A tyrosine at the end of a helix is the first thing to look at on this target, the iron-sulfur cluster assembly protein from Desmospora: four binder side chains converge on it. Beside it lie an acidic helix residue, a short glycine-containing loop and a stretch of chain rich in polar side chains and open backbone. Everything here is computed: each predicted change in binding reflects how a structure prediction model scores that variant's interface, and nothing has been measured.

Target sequence: MEVIIEPNTHQRLMECRPTTDAALRLAALHEGCGCGATLLYEMNWDLPQPDDLRQEVGSITVVVDRESALYFDSTLQVEHLPDANGFSLKSANQIYLSNTAL
Starting binder, an 89-residue minibinder: MLRELIRAAKKVPEFDYVREHLEEALNAEGKEKEVIYHKLRRFFYNHAGGGAEETERKAREYEREGEYDKAEAVRIMASLQREIDRFLQ

Modelled complex:
Amino acid sequence: MEVIIEPNTHQRLMECRPTTDAALRLAALHEGCGCGATLLYEMNWDLPQPDDLRQEVGSITVVVDRESALYFDSTLQVEHLPDANGFSLKSANQIYLSNTAL
Amino acid sequence: MLRELIRAAKKVPEFDYVREHLEEALNAEGKEKEVIYHKLRRFFYNHAGGGAEETERKAREYEREGEYDKAEAVRIMASLQREIDRFLQ
């Protein structure tokens, strides 16, 4: 899995990062009581965990737990949305988050 | 069934992602199938505008444009969406 962050987005992420040790967590989480019901995607700052998949993108560490990684496409892009004051998470074929605050 | 689904997906370019995953999805079981089906359900939501009813509305739009081969292909994709929804229920 590869995460792409363009320079302008990278700079904005650095400005939003709560501490220098925070990583950008991408997650896919099951919601609801039924098996396989709803899958929710999240992007937020978190501390790295030992079993995380990690990628260093410039000064940003991106982490994904191994279960969540199953639900993402192989190449992801994080973009800053200046007009919406948030970030998107996408692949070529999927929109995981159209606008989320960090 | 696999050949028909692949042929249908080829007729409508927006379903190329479905075509790429069809062999894996239909030959998979358990967790592997669940994962692939979640990816396909999200793809249909993003690109077909929703569930099977929305996909069938698109098929009717193709019929009104005289694109009958595409309309049939889109209806076959709506049937796949219903199977995915039943599996993930």

The tyrosine is target Y71. Binder helix 3 does most of the work around it. K31 forms a salt bridge with E67 and a hydrogen bond to Y71, V35 covers L70 and Y71, and H38 and K39 also rest against Y71. E34 hydrogen-bonds H30. Further along the helix, R41 reaches the backbone of A37, while R42, F43, N46 and H47 meet the target's N93–Y96 stretch. From helix 2, Y17 hydrogen-bonds D73. This design is the first baseline.

Trial 1 combines E34V, V35I and N46A, all on helix 3. E34 bonds H30, V35 covers L70 and Y71, and N46 bonds the backbone of I95 and packs against it. Prediction: this trio in the binder weakens binding to the target, by a large margin, so the baseline stays. The model cannot place the variant confidently, so no new contacts can be read. Valine and alanine cannot replace the side-chain hydrogen bonds of E34 and N46, a likely part of the problem.

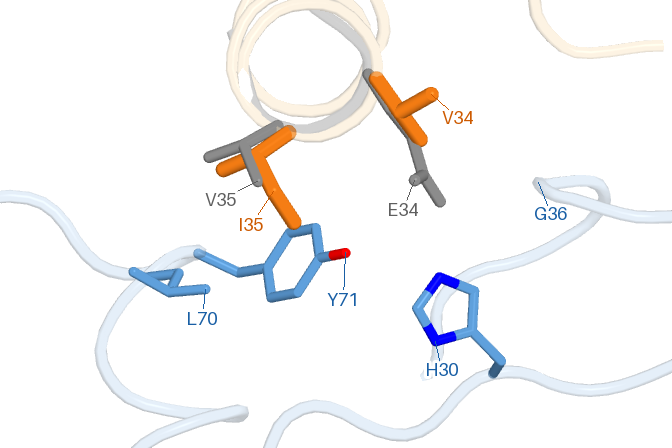
Binder E34V and V35I laid onto the earlier pose, near target H30, G36, L70 and Y71; old side chains are gray, new ones orange and target residues blue. These views use one predicted model apiece and draw its polar contacts as dashes; the description keeps to bonds found in a majority of the models.

Trial 2 pairs F43M with L88R. F43, on helix 3, packs on N93, and its backbone hydrogen-bonds Q94; L88, on helix 5, only grazes C35, G36 and A37. The predicted effect of the pair on binding is strongly detrimental, and the baseline is kept. Again the pose is too uncertain to show new contacts. Methionine removes an aromatic ring and arginine adds a charge, but the trial cannot say which matters.

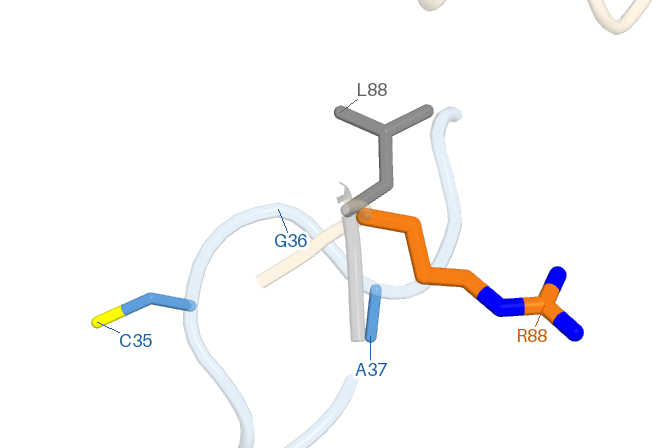
Binder L88R laid onto the earlier pose, near target C35, G36 and A37.

Trial 3 brings K39M and H47F. K39's side chain hydrogen-bonds the backbone of L70 and packs on Y71, while its own backbone bonds Q94; H47 bonds the backbone of N93. The two mutations, applied to this binder, yield a much looser predicted binder of the target, and the baseline is unchanged. No reliable pose emerges. Both new side chains are nonpolar, so neither can make the hydrogen bond its predecessor made.

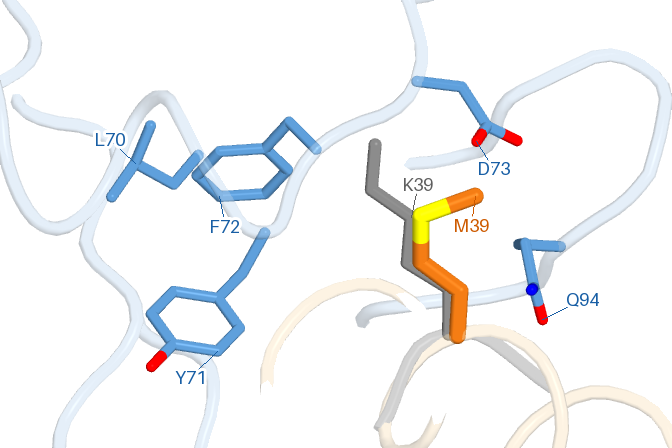
Binder K39M laid onto the earlier pose, near target L70, Y71, F72, D73 and Q94.

Trial 4 is a single mutation, N46L, at the helix 3 position that bonds the backbone of I95 and packs on that residue. Model output for N46L: severely impaired binding to the target, so the baseline holds. The docked arrangement is lost to confident prediction. Here the effect belongs to one residue: leucine is similar in size to asparagine but has no polar group to offer I95's backbone.

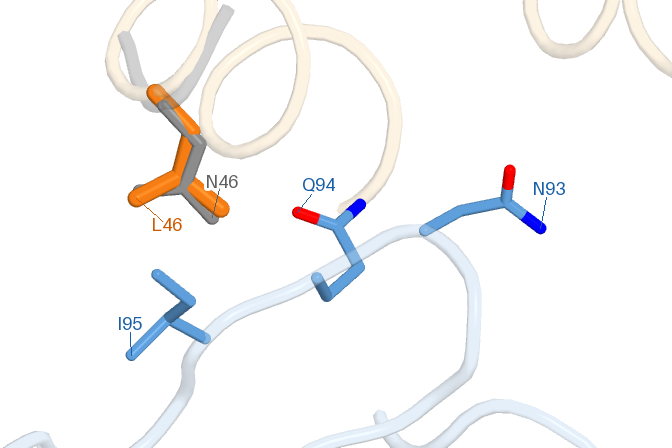
Binder N46L laid onto the earlier pose, near target N93, Q94 and I95.

Trial 5 changes three helix 3 residues: R41I, R42M and N46Y. R41 bonds the backbone of A37; R42 packs on Y41, Q94 and Y96 and bonds the backbone of I95 and Y96; N46 bonds and packs on I95. If the binder takes on these mutations, its engagement with the target will likely be impaired, though less drastically than in the earlier trials. The baseline remains. I41 has no lasting contact, M42 keeps Y41 and Q94, and Y46 spreads over N93, Q94 and I95. F43's backbone bond to Q94 disappears. The added packing probably does not repay the lost hydrogen bonds.

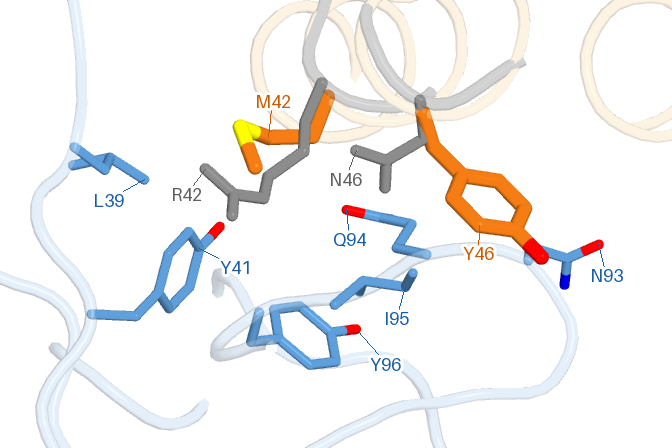
Binder R42M and N46Y near target L39, Y41, N93, Q94, I95 and Y96.

Trial 6 tests E34N with K39R. E34 bonds H30; K39 bonds the backbone of L70, packs on Y71 and makes a backbone bond to Q94. Prediction: E34N and K39R in the binder weaken binding to the target greatly, leaving the baseline in place. The variant has no trustworthy pose. Arginine retains the positive charge at 39, so charge alone may not be enough there, although the shorter, neutral N34 could equally be at fault.

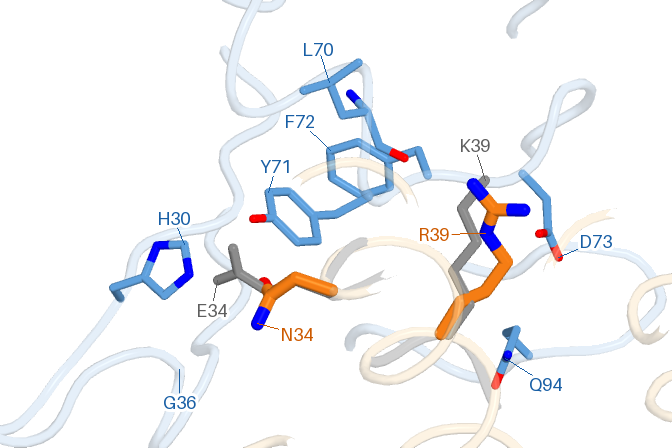
Binder E34N and K39R laid onto the earlier pose, near target H30, G36, L70, Y71, F72, D73 and Q94.

Trial 7 joins R42N to I76L. R42 packs on Y41, Q94 and Y96 and bonds the backbone of I95 and Y96; I76, on helix 5, has no steady target contact. The predicted effect of the pair on binding is favorable, and this variant becomes the baseline. N42 makes fewer contacts, bonding and packing on Q94 alone, while Y17 also comes to rest on Q94. L76 still touches nothing. A small, neutral amide may suit polar Q94, but the trial does not separate the two mutations.

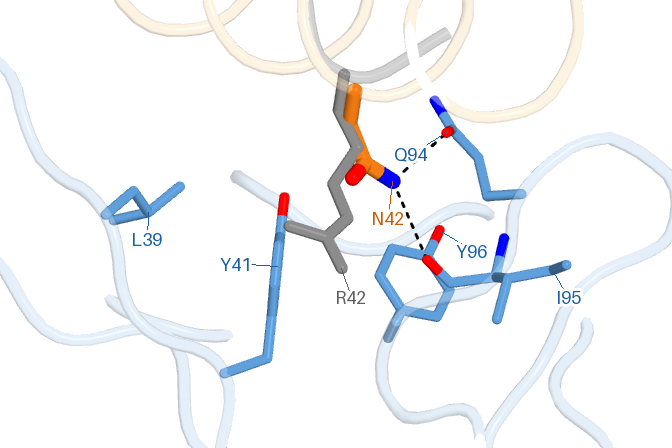
Binder R42N near target L39, Y41, Q94, I95 and Y96.

Trial 8 puts K39E and L88N into the new baseline. K39 still bonds L70's backbone, packs on Y71 and pairs its backbone with Q94; L88 skims G36 and A37. K39E and L88N, applied to this binder, yield a far looser predicted binder of the target, so the baseline stands. Its interface cannot be modelled with confidence. Glutamate reverses the charge at 39 close to acidic D73, a plausible cause, with L88N's share unknown.

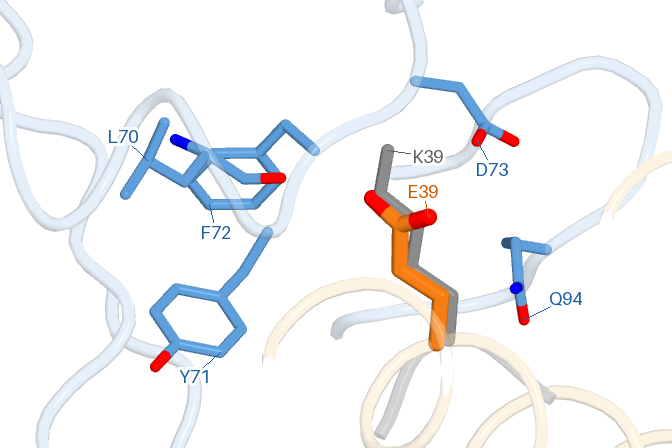
Binder K39E laid onto the earlier pose, near target L70, Y71, F72, D73 and Q94.

Trial 9 introduces K31L and N42Y. K31 holds the salt bridge with E67 and the bond to Y71; N42 bonds and packs on Q94. Model output for the pair: heavily impaired binding to the target, with the baseline retained. No dependable contacts can be listed. Leucine cannot form a salt bridge with E67, which likely hurts, but the bulkier Y42 may contribute too.

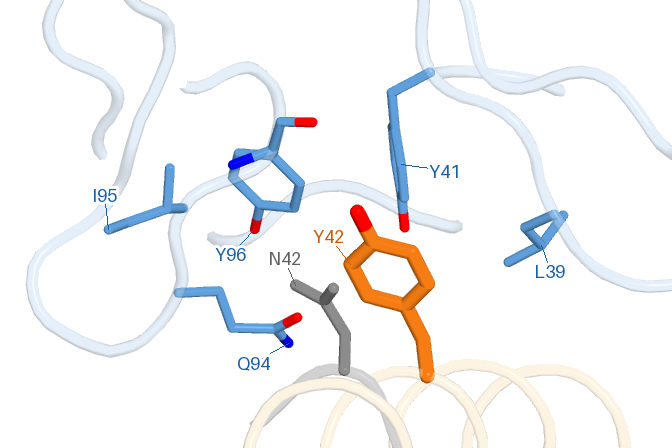
Binder N42Y near target L39, Y41, Q94, I95 and Y96.

Trial 10 groups F43W, Y45H and E56D. F43 packs on N93 and makes a backbone bond to Q94; Y45, on helix 3, and E56, on helix 4, have no steady target contact. If the binder takes on these mutations, its engagement with the target will likely be enhanced, and the trio joins the baseline. W43 keeps both of F43's contacts, H45 and D56 remain off the interface, and N42 now also packs on Y41. Tryptophan preserves aromaticity at 43, but these contacts do not show which mutation helps.

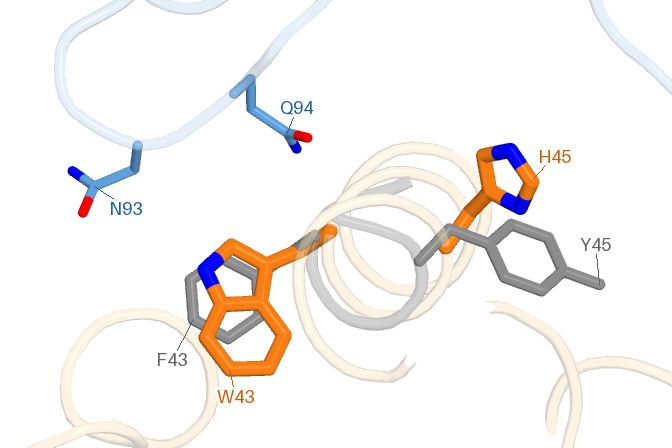
Binder F43W and Y45H near target N93 and Q94.

Trial 11 alters K31L, W43N and N46W. K31 serves E67 and Y71, W43 packs on N93 and bonds Q94 through its backbone, and N46 bonds and packs on I95. Prediction: the three together in the binder weaken binding to the target sharply; the baseline is not replaced. The pose is unresolved. Losing the lysine's charge, the ring at 43 and the amide at 46 could each hurt, and nothing here separates them.

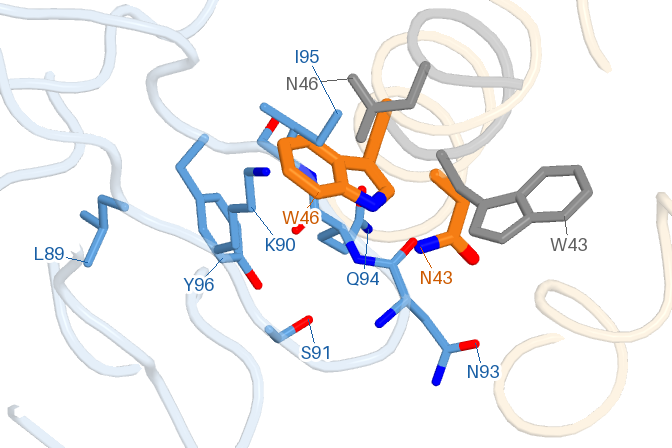
Binder W43N and N46W laid onto the earlier pose, near target L89, K90, S91, N93, Q94, I95 and Y96.

Trial 12 sets K39I, N42D and N46F together. K39 packs on Y71 and makes its backbone bond to Q94; N42 packs on Y41 and Q94 and bonds both Q94 and I95's backbone; N46 bonds and packs on I95. The predicted effect of the set on binding is detrimental, again by a wide margin, and the baseline survives. The model settles on no clear interface. Phenylalanine at 46 lacks the amide's hydrogen-bonding ability, one likely cost among three changes.

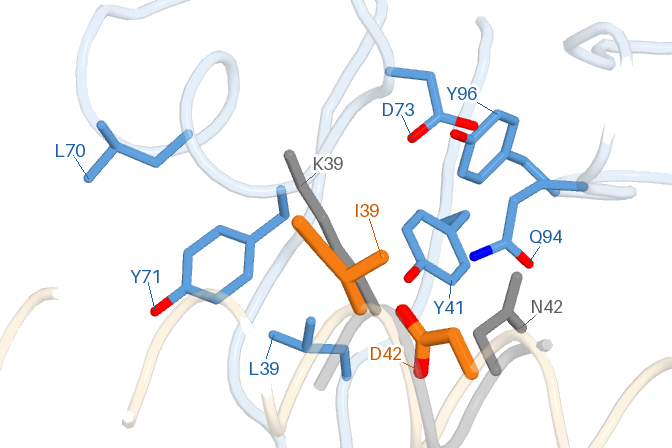
Binder K39I and N42D laid onto the earlier pose, near target L39, Y41, L70, Y71, D73, Q94 and Y96.

Trial 13 moves away from the interface with V12I in a loop, A48F on helix 3 and S79D on helix 5. None of the three old residues has a steady target contact. The mutations, applied to this binder, yield a tighter predicted binder of the target and are carried forward into the baseline. I12, F48 and D79 touch nothing on the target either, so the contacts leave the gain unexplained.

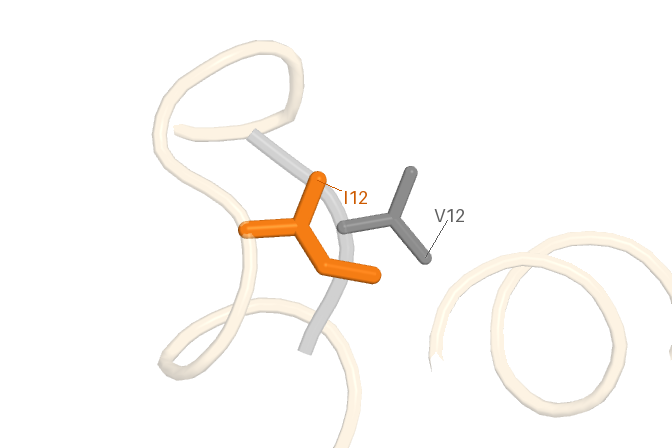
Binder V12I, with no target residue close enough to be drawn.

Trial 14 takes N42Q, D56E and D79A. N42 packs on Y41 and Q94 and bonds Q94 and I95's backbone; D56 and D79 have no steady contact. Model output for the three: impaired binding to the target, though not a collapse, and the baseline stays. Q42 keeps the packing and the bond to I95's backbone but loses the one to Q94, and E34 loses H30. The longer amide may fit Q94 less well; the other two mutations still touch nothing, but could matter.

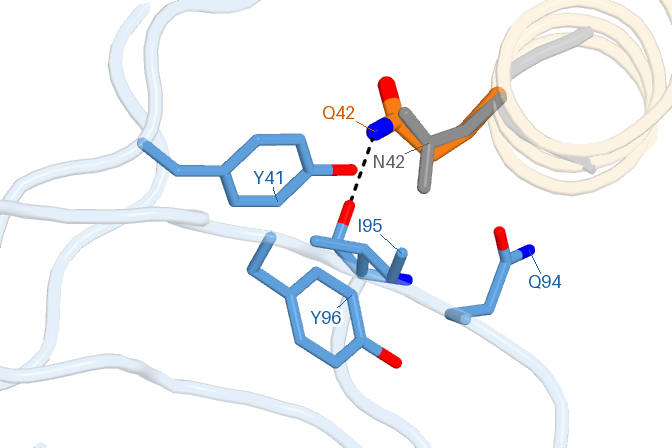
Binder N42Q near target Y41, Q94, I95 and Y96.

Trial 15 makes one mutation, Q81E, on helix 5, where Q81 has no steady target contact. If the binder takes on Q81E, its engagement with the target will likely be enhanced, and E81 enters the baseline. The gain belongs to this residue alone, yet E81 does not touch the target, so the contacts offer no reason.

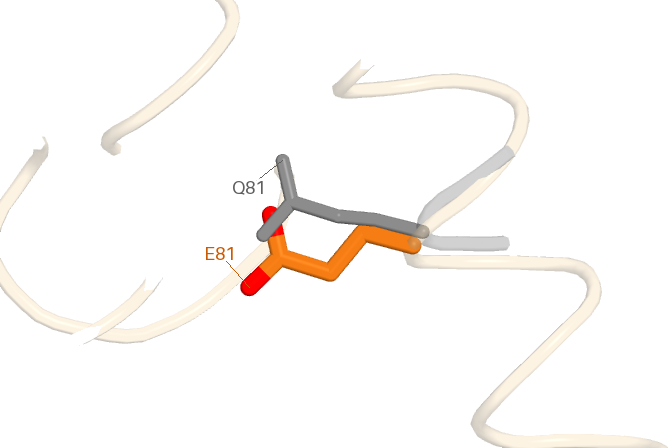
Binder Q81E, with no target residue close enough to be drawn.

Trial 16 isolates Y17W on helix 2. Y17 now hydrogen-bonds D73 and Q94 and packs on D73, N93 and Q94. Prediction: Y17W in the binder weakens binding to the target, plainly but without losing the pose, so the baseline is kept. W17 packs on N93 and Q94 only. E34 also loses its bonds to H30 and Y71, and N42 its packing on Y41. Tryptophan keeps an aromatic surface but lacks tyrosine's hydroxyl, which probably explains the missing hydrogen bonds at 17.

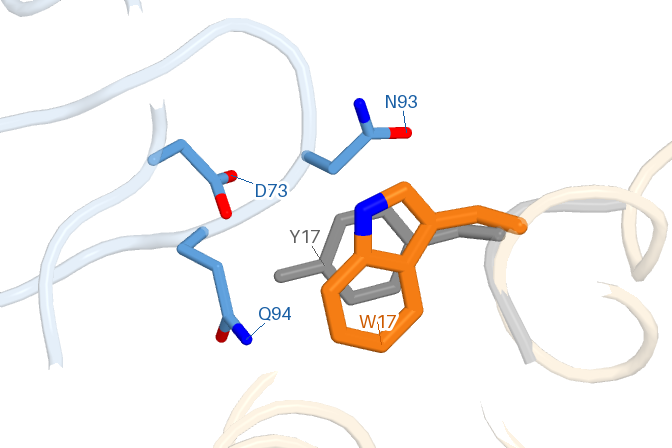
Binder Y17W near target D73, N93 and Q94.

Trial 17 assembles K31N, H38L and N42Y. K31 pairs with E67 and bonds Y71, H38 packs on L39 and Y71, and N42 engages Y41, Q94 and I95's backbone. The predicted effect of the trio on binding is severely detrimental; the baseline is untouched. New contacts cannot be assigned. Asparagine has no charge to pair with E67, a likely loss, though the changes at 38 and 42 are not ruled out.

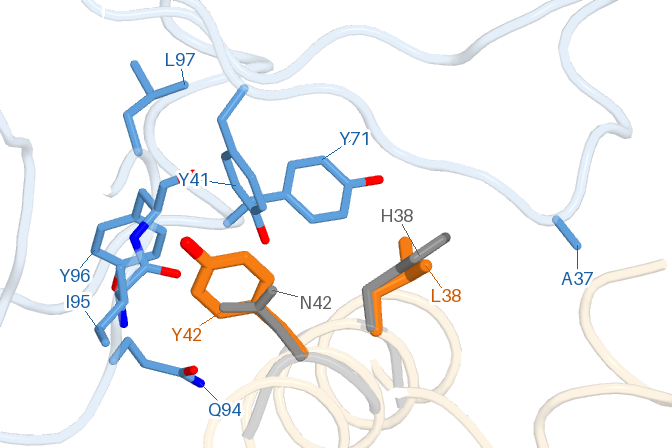
Binder H38L and N42Y laid onto the earlier pose, near target A37, Y41, Y71, Q94, I95, Y96 and L97.

Trial 18 applies V35M, K39L and N46L. V35 covers L70 and Y71; K39 bonds L70's backbone, packs on Y71 and makes its backbone bond to Q94; N46 bonds Q94 and I95's backbone and packs on I95. The three, applied to this binder, yield a much looser predicted binder of the target, and the baseline stands. The predicted pose is not reliable. N46L was already damaging alone in trial 4, so the same loss of polarity probably contributes here.

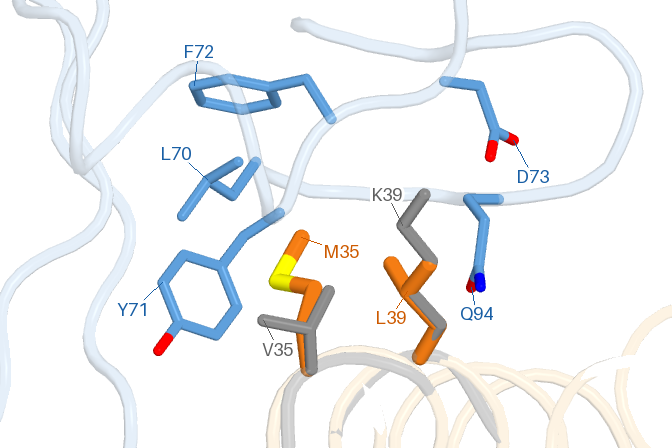
Binder V35M and K39L laid onto the earlier pose, near target L70, Y71, F72, D73 and Q94.

The best design overall is therefore the baseline set in trial 15, predicted to bind far better than the start. It carries V12I, R42N, F43W, Y45H, A48F, E56D, I76L, S79D and Q81E.

Final binder sequence: MLRELIRAAKKIPEFDYVREHLEEALNAEGKEKEVIYHKLRNWFHNHFGGGAEETDRKAREYEREGEYDKAEAVRLMADLEREIDRFLQ

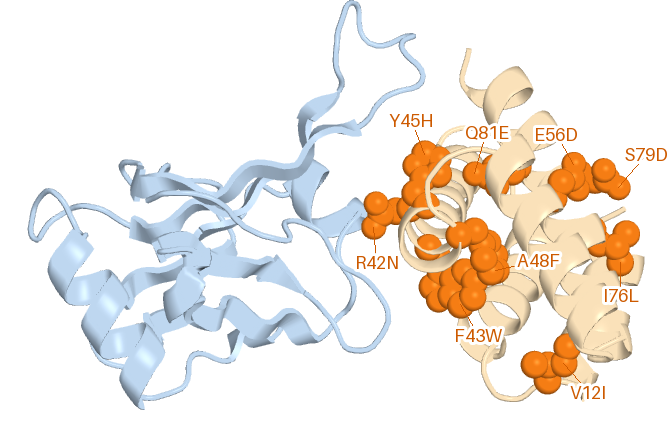
The whole final complex, target pale blue and binder pale orange, with side chains that differ from the start as orange spheres.

What the predictions favor is a polar helix 3 with a few well-placed nonpolar and aromatic contacts. The firmest lessons come from single mutations: keep asparagine at 46, where it bonds I95's backbone, and tyrosine at 17, where its hydroxyl matters beside D73 and Q94. Alanine, tyrosine, tryptophan and phenylalanine at 46 also appear only in losing combinations.

Other lessons are less certain because mutations came together. Lysine at 31 suits E67, and neither leucine nor asparagine appears there in a winning variant. Lysine at 39 looks hard to replace: nonpolar, acidic and even arginine substitutes all accompany large losses. E34, V35 and H38 are best left alone around H30, L70 and Y71. At 42, asparagine is the favored choice beside Q94; methionine, tyrosine, aspartate and glutamine all occur in weaker variants. At 43, an aromatic ring against N93 is the safer option. Avoid trading helix 3's hydrogen-bonding side chains for greasy ones, and do not dismiss positions away from the interface: Q81E is predicted to help without touching the target, for reasons the contacts do not reveal.